# Side-chain swaps in a minibinder against an Amycolatopsis DUF3846 protein

The target was a DUF3846 domain-containing protein from Amycolatopsis.

Target sequence: MTDLQALVVTPDGEIEEKYLPASTMDFLDALHATINCDTAEAVRLGPDGRRATMWVDVDARLPMANDYATALVFAFNGDVHQRYYGTAVFLGAPDRAGDDTSLPDEAAIFLRHVMFRIKRGNLSVRNFREGDF

Starting minibinder: MSERVRRLLERLRRYTPDFGSLTEEEQREMVEFVAKRSPGISEERILEVLVKIYTGALGGYHYQALAAQ

Co-folded model of the target and the binder:
């Protein structure tokens, strides 16, 4: 069994590396525990949805908006149509068999760079907090 | 500053001297932030991706749209 390498981005902008089990049932349990949700949704990222996948609580209007996750979706896709909430887990895109994959190094470096720019005030998240949608 | 960060910074400055208008201190802090949080990723891979970001060659990523303020 191969663990999947993920990056976790919290609503307060913390980044954690996490290794999730690759088996379907253990993966979902670990994912739900990481997000603290009953049901997660997958947001496909990049051209044709093939660069990465962001997982978030499907029902999360509470507890807190995650404007870092929202900005990251915009950075991967060039567009974003909703505000995301709660802890976000970033993984690779599913392979041809539909199995989850680890976040690729390129996407991980890009994600960390965007987070650095936001945290230093080099990029603004204000447009994703109020009225941007 | 670690030797890994120093090497990355030297090589990155050679390929992208402007760093998207970051100050020298910001350049150092950026490389440290990214490199320190990527211990399993090689210097060559980190350099490759960062050069592509700052030269606009990282296809399928929309960093420039986020930079506007």

Every structure and effect on binding described here was predicted by computation, and none was measured.

## Design 1: V34K

V34K was predicted to be a large regression from the running best, then the starting binder. Val34, in the binder's third helix, had packed against target Arg112 and His113. With lysine, no reliable complex emerged. A long, positive side chain probably sat badly so close to an arginine.

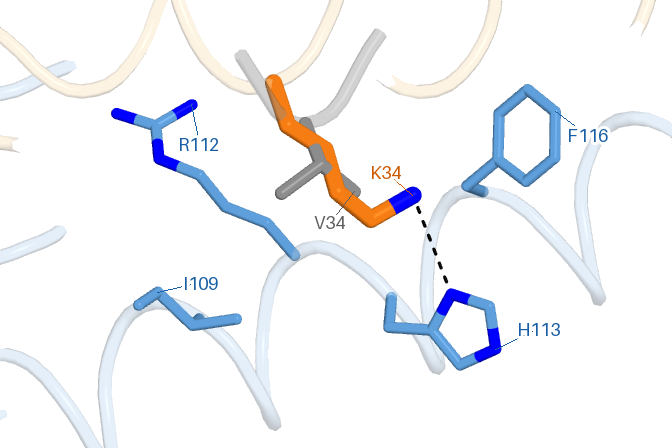
V34K by target Ile109, Arg112, His113 and Phe116, with the old side chain gray, the new one orange and target residues blue. These views use one predicted model apiece and draw its polar contacts as dashes; only those that persist from model to model count as bonds in the text.

## Design 2: V34L

V34L was flagged as probably looser than the running best. Leucine still touched target Arg112 and His113, but binder Ile46 and Leu50 lost target Ile109, despite new salt bridges to target Glu106. Both longer side chains had fared worse than valine, suggesting limited room here.

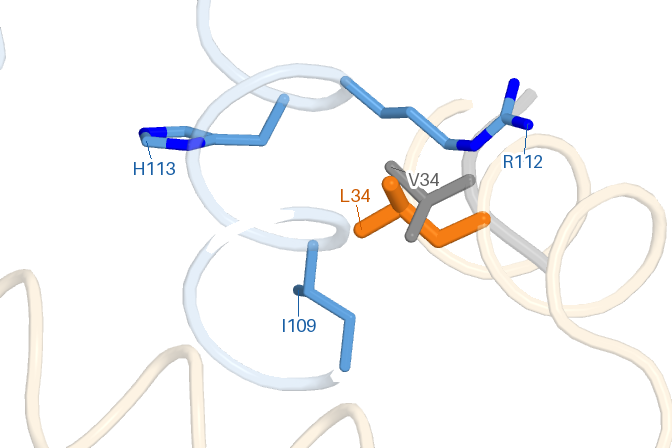
V34L with target Ile109, Arg112 and His113.

## Design 3: H62T

With H62T, the modelled interaction was severely undermined. Binder His62, in the C-terminal loop, had made a backbone hydrogen bond with target Ala75 and touched Asn77 and Gly78. Threonine kept that bond and added one to the target's Phe76 backbone, but lost Asn77. Elsewhere, binder Ile53 left target His113 and binder Leu58 left target Phe110. The local contacts did not explain so large a drop.

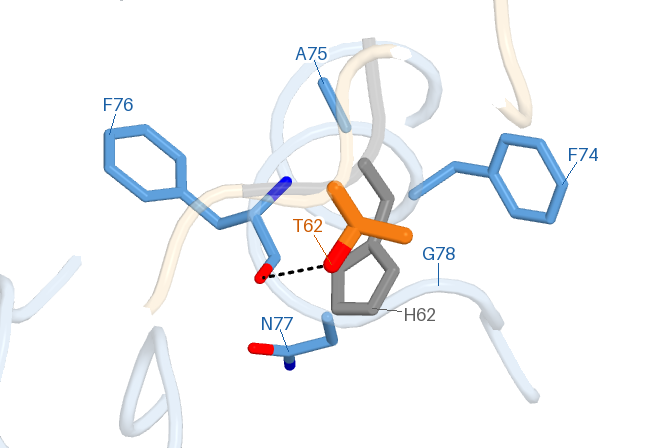
H62T beside target Phe74 through Gly78.

## Design 4: I41E

I41E seemed to enhance predicted affinity and became the running best. Ile41, in the loop after the binder's third helix, had packed against target Asp105 and Ile109. Glutamate made no lasting contact, and the binder shifted.

Binder Leu22 now reached target His113 and Phe116, and the binder's Ser21 backbone bonded to target Arg120. Binder Phe33 left target Ile15 and Phe116, while binder Glu29 traded target Arg120 for Arg112. The gain probably came from this new seating, perhaps encouraged by repulsion between the glutamate and target Asp105.

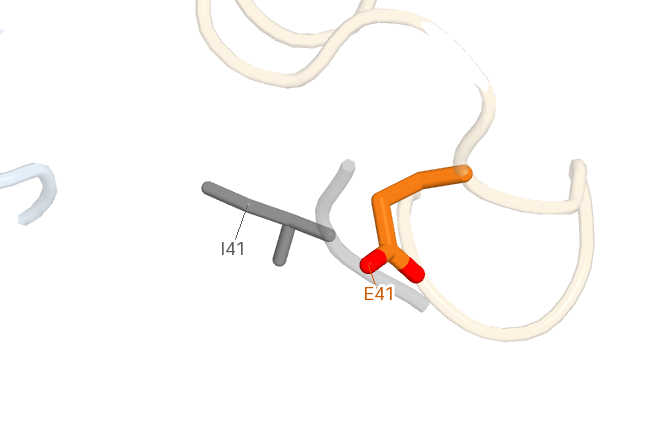
I41E, with the old binder laid onto the new pose and no target residue close enough to draw.

## Design 5: A65K

The A65K change was computed to be neutral for binding and was not kept. Ala65, in the binder's tail, had touched target Phe74, whereas lysine found no stable partner. That small contact appeared dispensable.

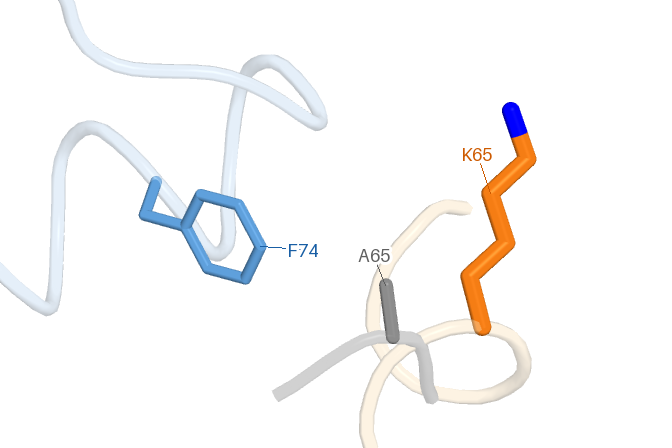
A65K near target Phe74.

## Design 6: A68R

On a quick pass, A68R seemed binding-neutral in the prediction. Neither alanine nor arginine held on to the target from this spot near the binder's C-terminus, so the added charge apparently had nothing to act on. Alanine stayed.

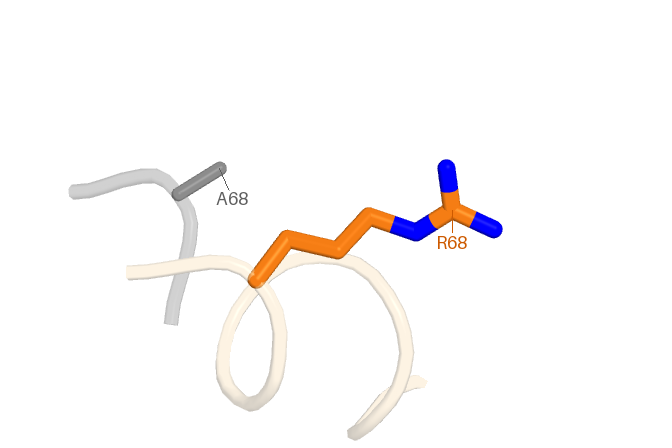
A68R, with the old binder laid onto the new pose and no target residue in drawing range.

## Design 7: G40R

G40R showed no predicted change from the running best. This binder loop position made no persistent target contact with either residue. It accommodated a large side chain without benefit, and glycine was retained.

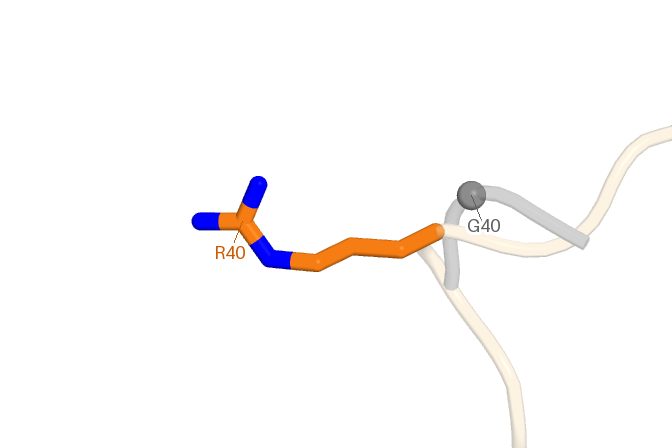
G40R, with no target residue near enough to show.

## Design 8: F19H

F19H was flagged as probably far looser than the running best. Phe19, in the binder's second helix, had no regular contact with the target, yet histidine left the complex without a dependable pose. Interface contacts could not explain this. The hydrophobic ring may have supported the binder's own fold.

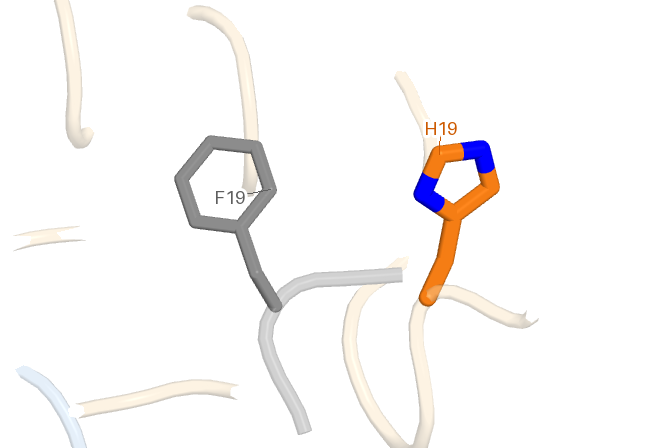
F19H laid onto the earlier pose, with no target residue close enough to draw.

## Design 9: E29F

Due to E29F, the predicted interaction was badly undermined. Glu29, on the binder's third helix, had formed a salt bridge with target Arg112 and leaned on Phe116. Phenylalanine gave no convincing complex. An aromatic neighbor for target Phe116 was apparently no substitute for the charge pair, and it may also have been too bulky.

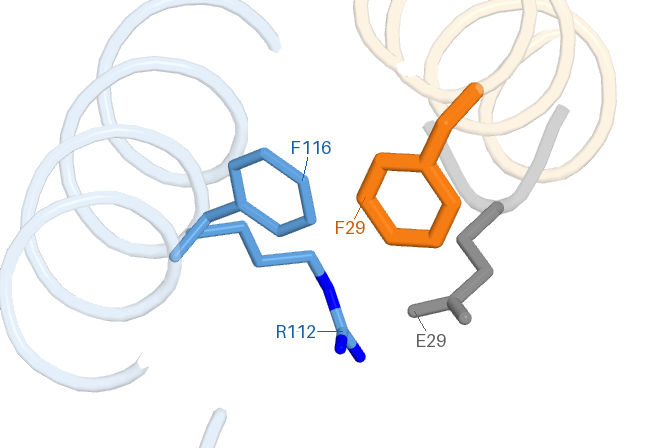
E29F with target Arg112 and Phe116.

## Design 10: Y61S

Y61S seemed to leave predicted affinity intact and was not carried forward. Binder Tyr61 had rested against target Arg51, Phe76 and Phe110. Serine gave up all of these, and binder Ala65 lost target Phe74. Although the loop tyrosine looked well engaged, its packing apparently contributed little.

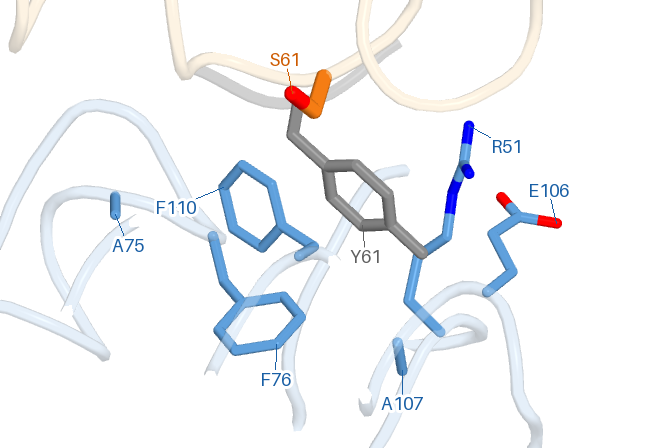
Y61S among target Arg51, Ala75, Phe76, Glu106, Ala107 and Phe110.

## Design 11: E26T

The E26T change was predicted to hurt binding greatly. Glu26, early in the binder's third helix, had paired with target Arg120 and packed against Phe116. With threonine, the binder had no trustworthy placement. The short, neutral side chain presumably supplied neither the reach nor the charge for that salt bridge.

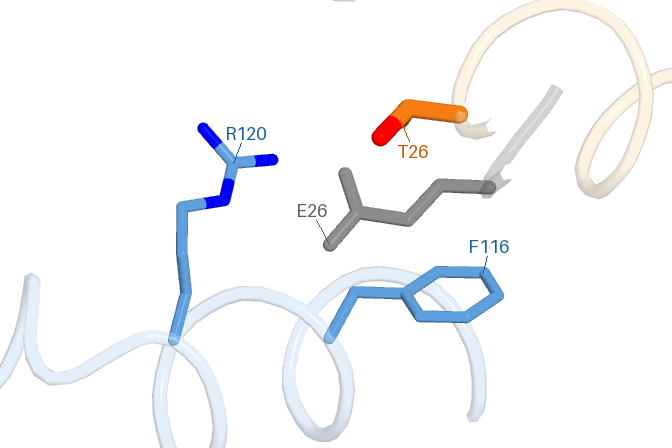
E26T laid onto the earlier pose, with target Phe116 and Arg120.

## Design 12: L58R

At a glance, L58R seemed to hurt modelled binding severely. Leu58, just past the binder's fourth helix, had lain against target Phe110, and arginine yielded no reliable pose. A long, charged side chain may have suited this hydrophobic spot poorly or disturbed the binder's loop.

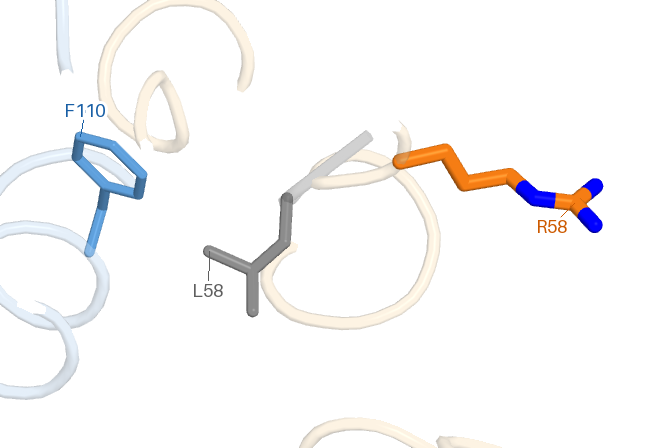
L58R laid onto the earlier pose, with target Phe110.

## Design 13: L22Q

L22Q came out as a large predicted regression from the running best. Leu22, in the loop before the binder's third helix, had covered target His113 and Phe116 in the shifted pose. With glutamine, no clear binding mode remained. The two side chains are of broadly similar size, so lost hydrophobic packing was the likelier cause.

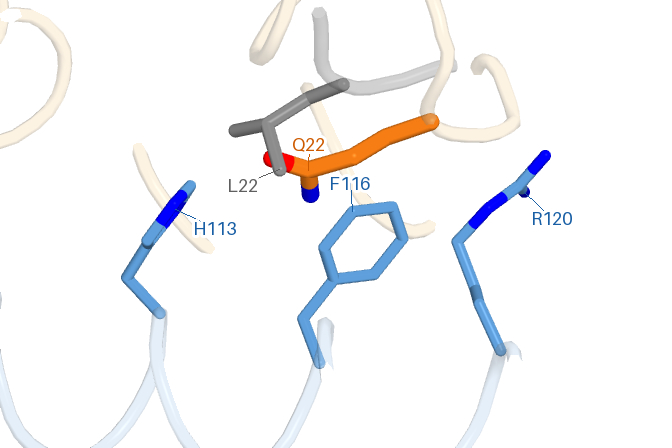
L22Q with target His113, Phe116 and Arg120.

## Design 14: R37N

R37N was flagged as probably much looser than the running best. From the binder's third helix, Arg37 had formed salt bridges with target Glu17 and Asp105, bonded to the Leu103 backbone and packed against Ala108. Asparagine replaced all this with packing and a backbone hydrogen bond to target Arg112.

The binder moved, regaining some of its starting contacts while its Leu22 lost target His113 and Phe116. Arginine's long, positive side chain had apparently anchored the shifted pose.

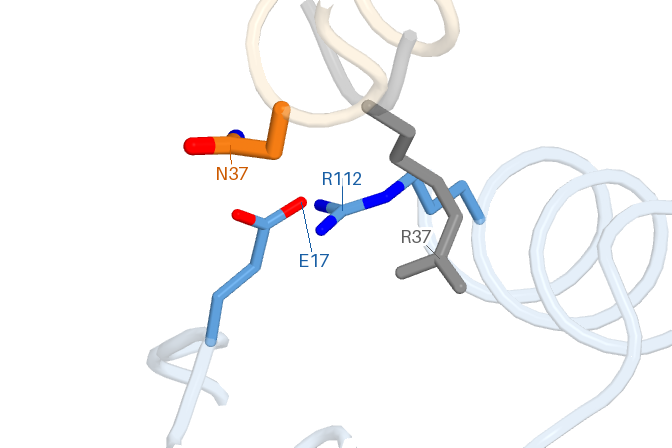
R37N, with the old binder laid onto the new pose, beside target Glu17 and Arg112.

## Design 15: R37H

With R37H, the computed interaction was strongly undermined. Histidine touched target Ile15 and Arg112, bonding to the latter through the backbone, but made neither of arginine's salt bridges. The pose moved again, and binder Ser21 and Leu22 lost the same contacts as with asparagine. A shorter, mostly neutral ring apparently could not bridge the target's acidic pair either.

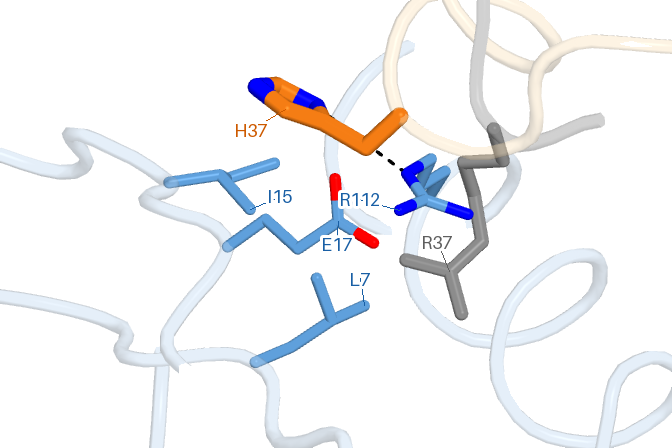
R37H, with the old binder laid onto the new pose, near target Leu7, Ile15, Glu17 and Arg112.

## Design 16: Y54F

Y54F seemed to diminish predicted affinity sharply. Tyr54, on the binder's fourth helix, had packed against target Ile109 and His113 and hydrogen-bonded to the histidine. Phenylalanine produced no credible complex. Because the swap removed only the hydroxyl, that hydrogen bond was probably important.

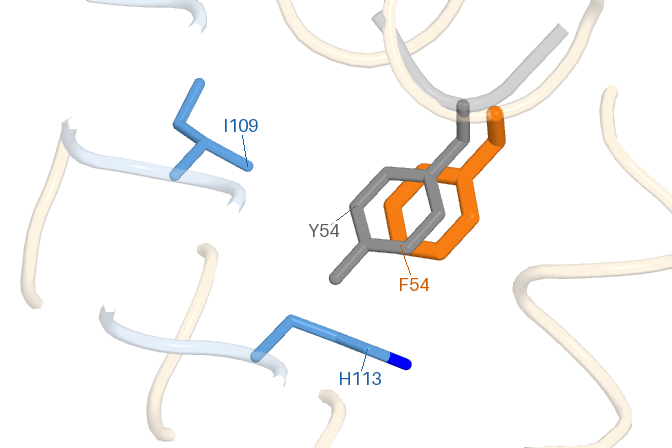
Y54F laid onto the earlier pose, with target Ile109 and His113.

## Design 17: H62D

The H62D change was predicted to help binding, and it joined I41E in the running best. Aspartate gave up histidine's contacts with target Ala75, Asn77 and Gly78, and only grazed Phe110. Binder Tyr61 gained target Ala107, and the binder's Tyr63 backbone bonded to target Arg117. Binder Leu58 lost target Phe110, and binder Ala65 lost target Phe74. The benefit probably came from the loop resettling, since aspartate itself hardly met the target.

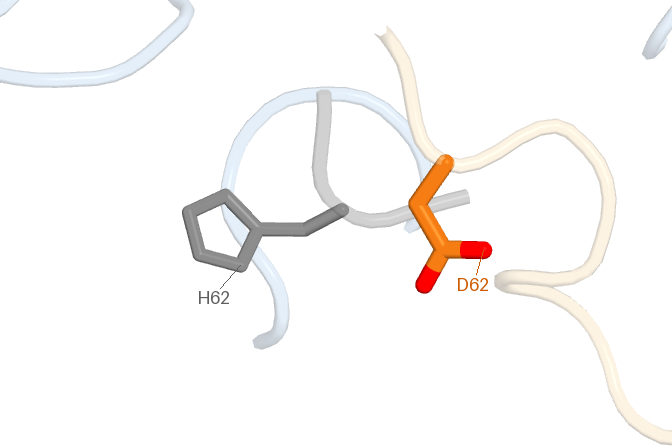
H62D, with the old binder laid onto the new pose and no target residue within drawing range.

## Design 18: D62N

A quick pass on D62N suggested that it hurt predicted binding, so aspartate stayed. Asparagine restored the backbone bond to target Ala75 and the contact with Gly78, while binder Tyr63 lost its backbone bond to target Arg117. Histidine, threonine and asparagine had all held the loop against target Ala75. Aspartate is shaped much like asparagine, so its charge was the likely reason for the different arrangement.

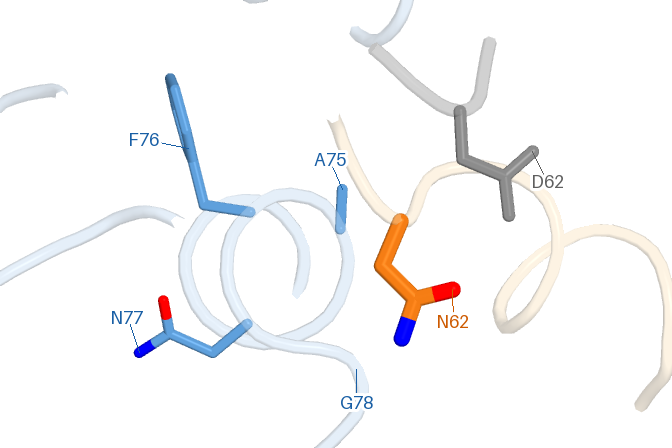
D62N beside target Ala75, Phe76, Asn77 and Gly78.

## Design 19: F33H

F33H was a large predicted regression from the running best. Phe33, on the binder's third helix, had nestled against target Leu7, Ala108 and Arg112. Histidine touched only target Phe116, and the binder adopted a different pose. The smaller, more polar ring probably could not hold that largely hydrophobic site.

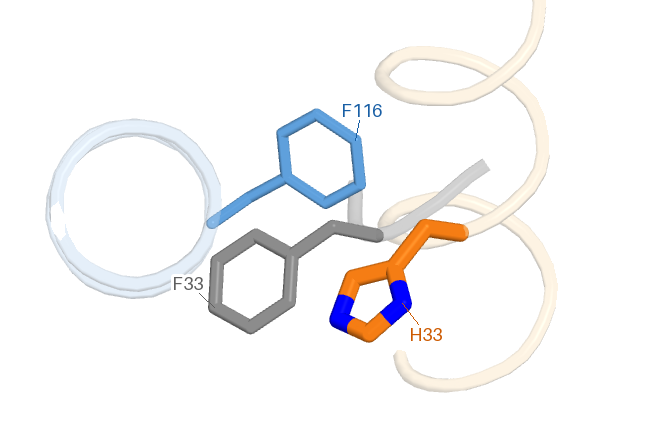
F33H, with the old binder laid onto the new pose, near target Phe116.

## The overall best

Design 17, carrying I41E+H62D, was the best overall. It had a confidently modelled interface and was predicted to bind far better than the starting binder.

Final sequence: MSERVRRLLERLRRYTPDFGSLTEEEQREMVEFVAKRSPGESEERILEVLVKIYTGALGGYDYQALAAQ

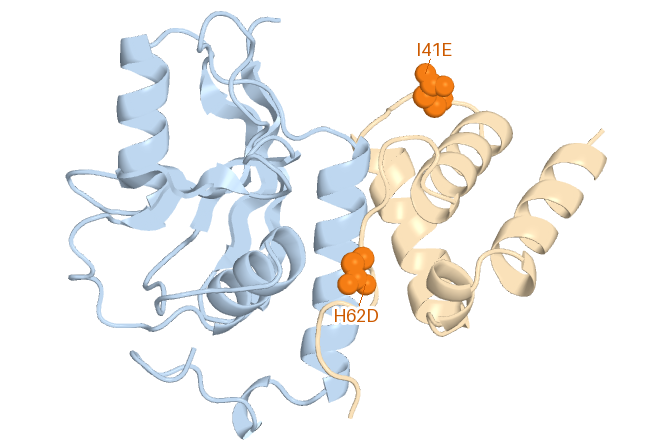
The final complex, with the target pale blue, the binder pale orange and the side chains that differ from the start as orange spheres.

## What the predictions favored

The interface centered on the target helix running from Asp105 to Arg120. The predictions favored hydrophobic binder side chains along it: Leu22 against target His113 and Phe116, Phe33 against target Leu7 and Ala108, and a compact Val34 against target Ile109. Binder Tyr54 appeared to need its hydroxyl for target His113. Binder Met30, Leu50, Ile53 and Tyr63 also packed on this helix, but were never swapped.

Matched charges were favored too, with binder Glu26 facing target Arg120, binder Glu29 facing target Arg112, and binder Arg37 reaching target Glu17 and Asp105. Acidic residues did best at binder positions 41 and 62, apparently by changing how the binder and its loop settled. Binder Phe19 and Leu58 were worth keeping, although neither held a lasting target contact in the final model. The swaps tried at binder positions 40, 61, 65 and 68 made little difference.

The predictions argued against removing those salt bridges, lengthening the side chain at binder position 34, or putting polar residues at binder positions 19, 22, 33 and 58. Contacts alone were an unreliable guide, since both improvements came from residues that touched the target less than the ones they replaced.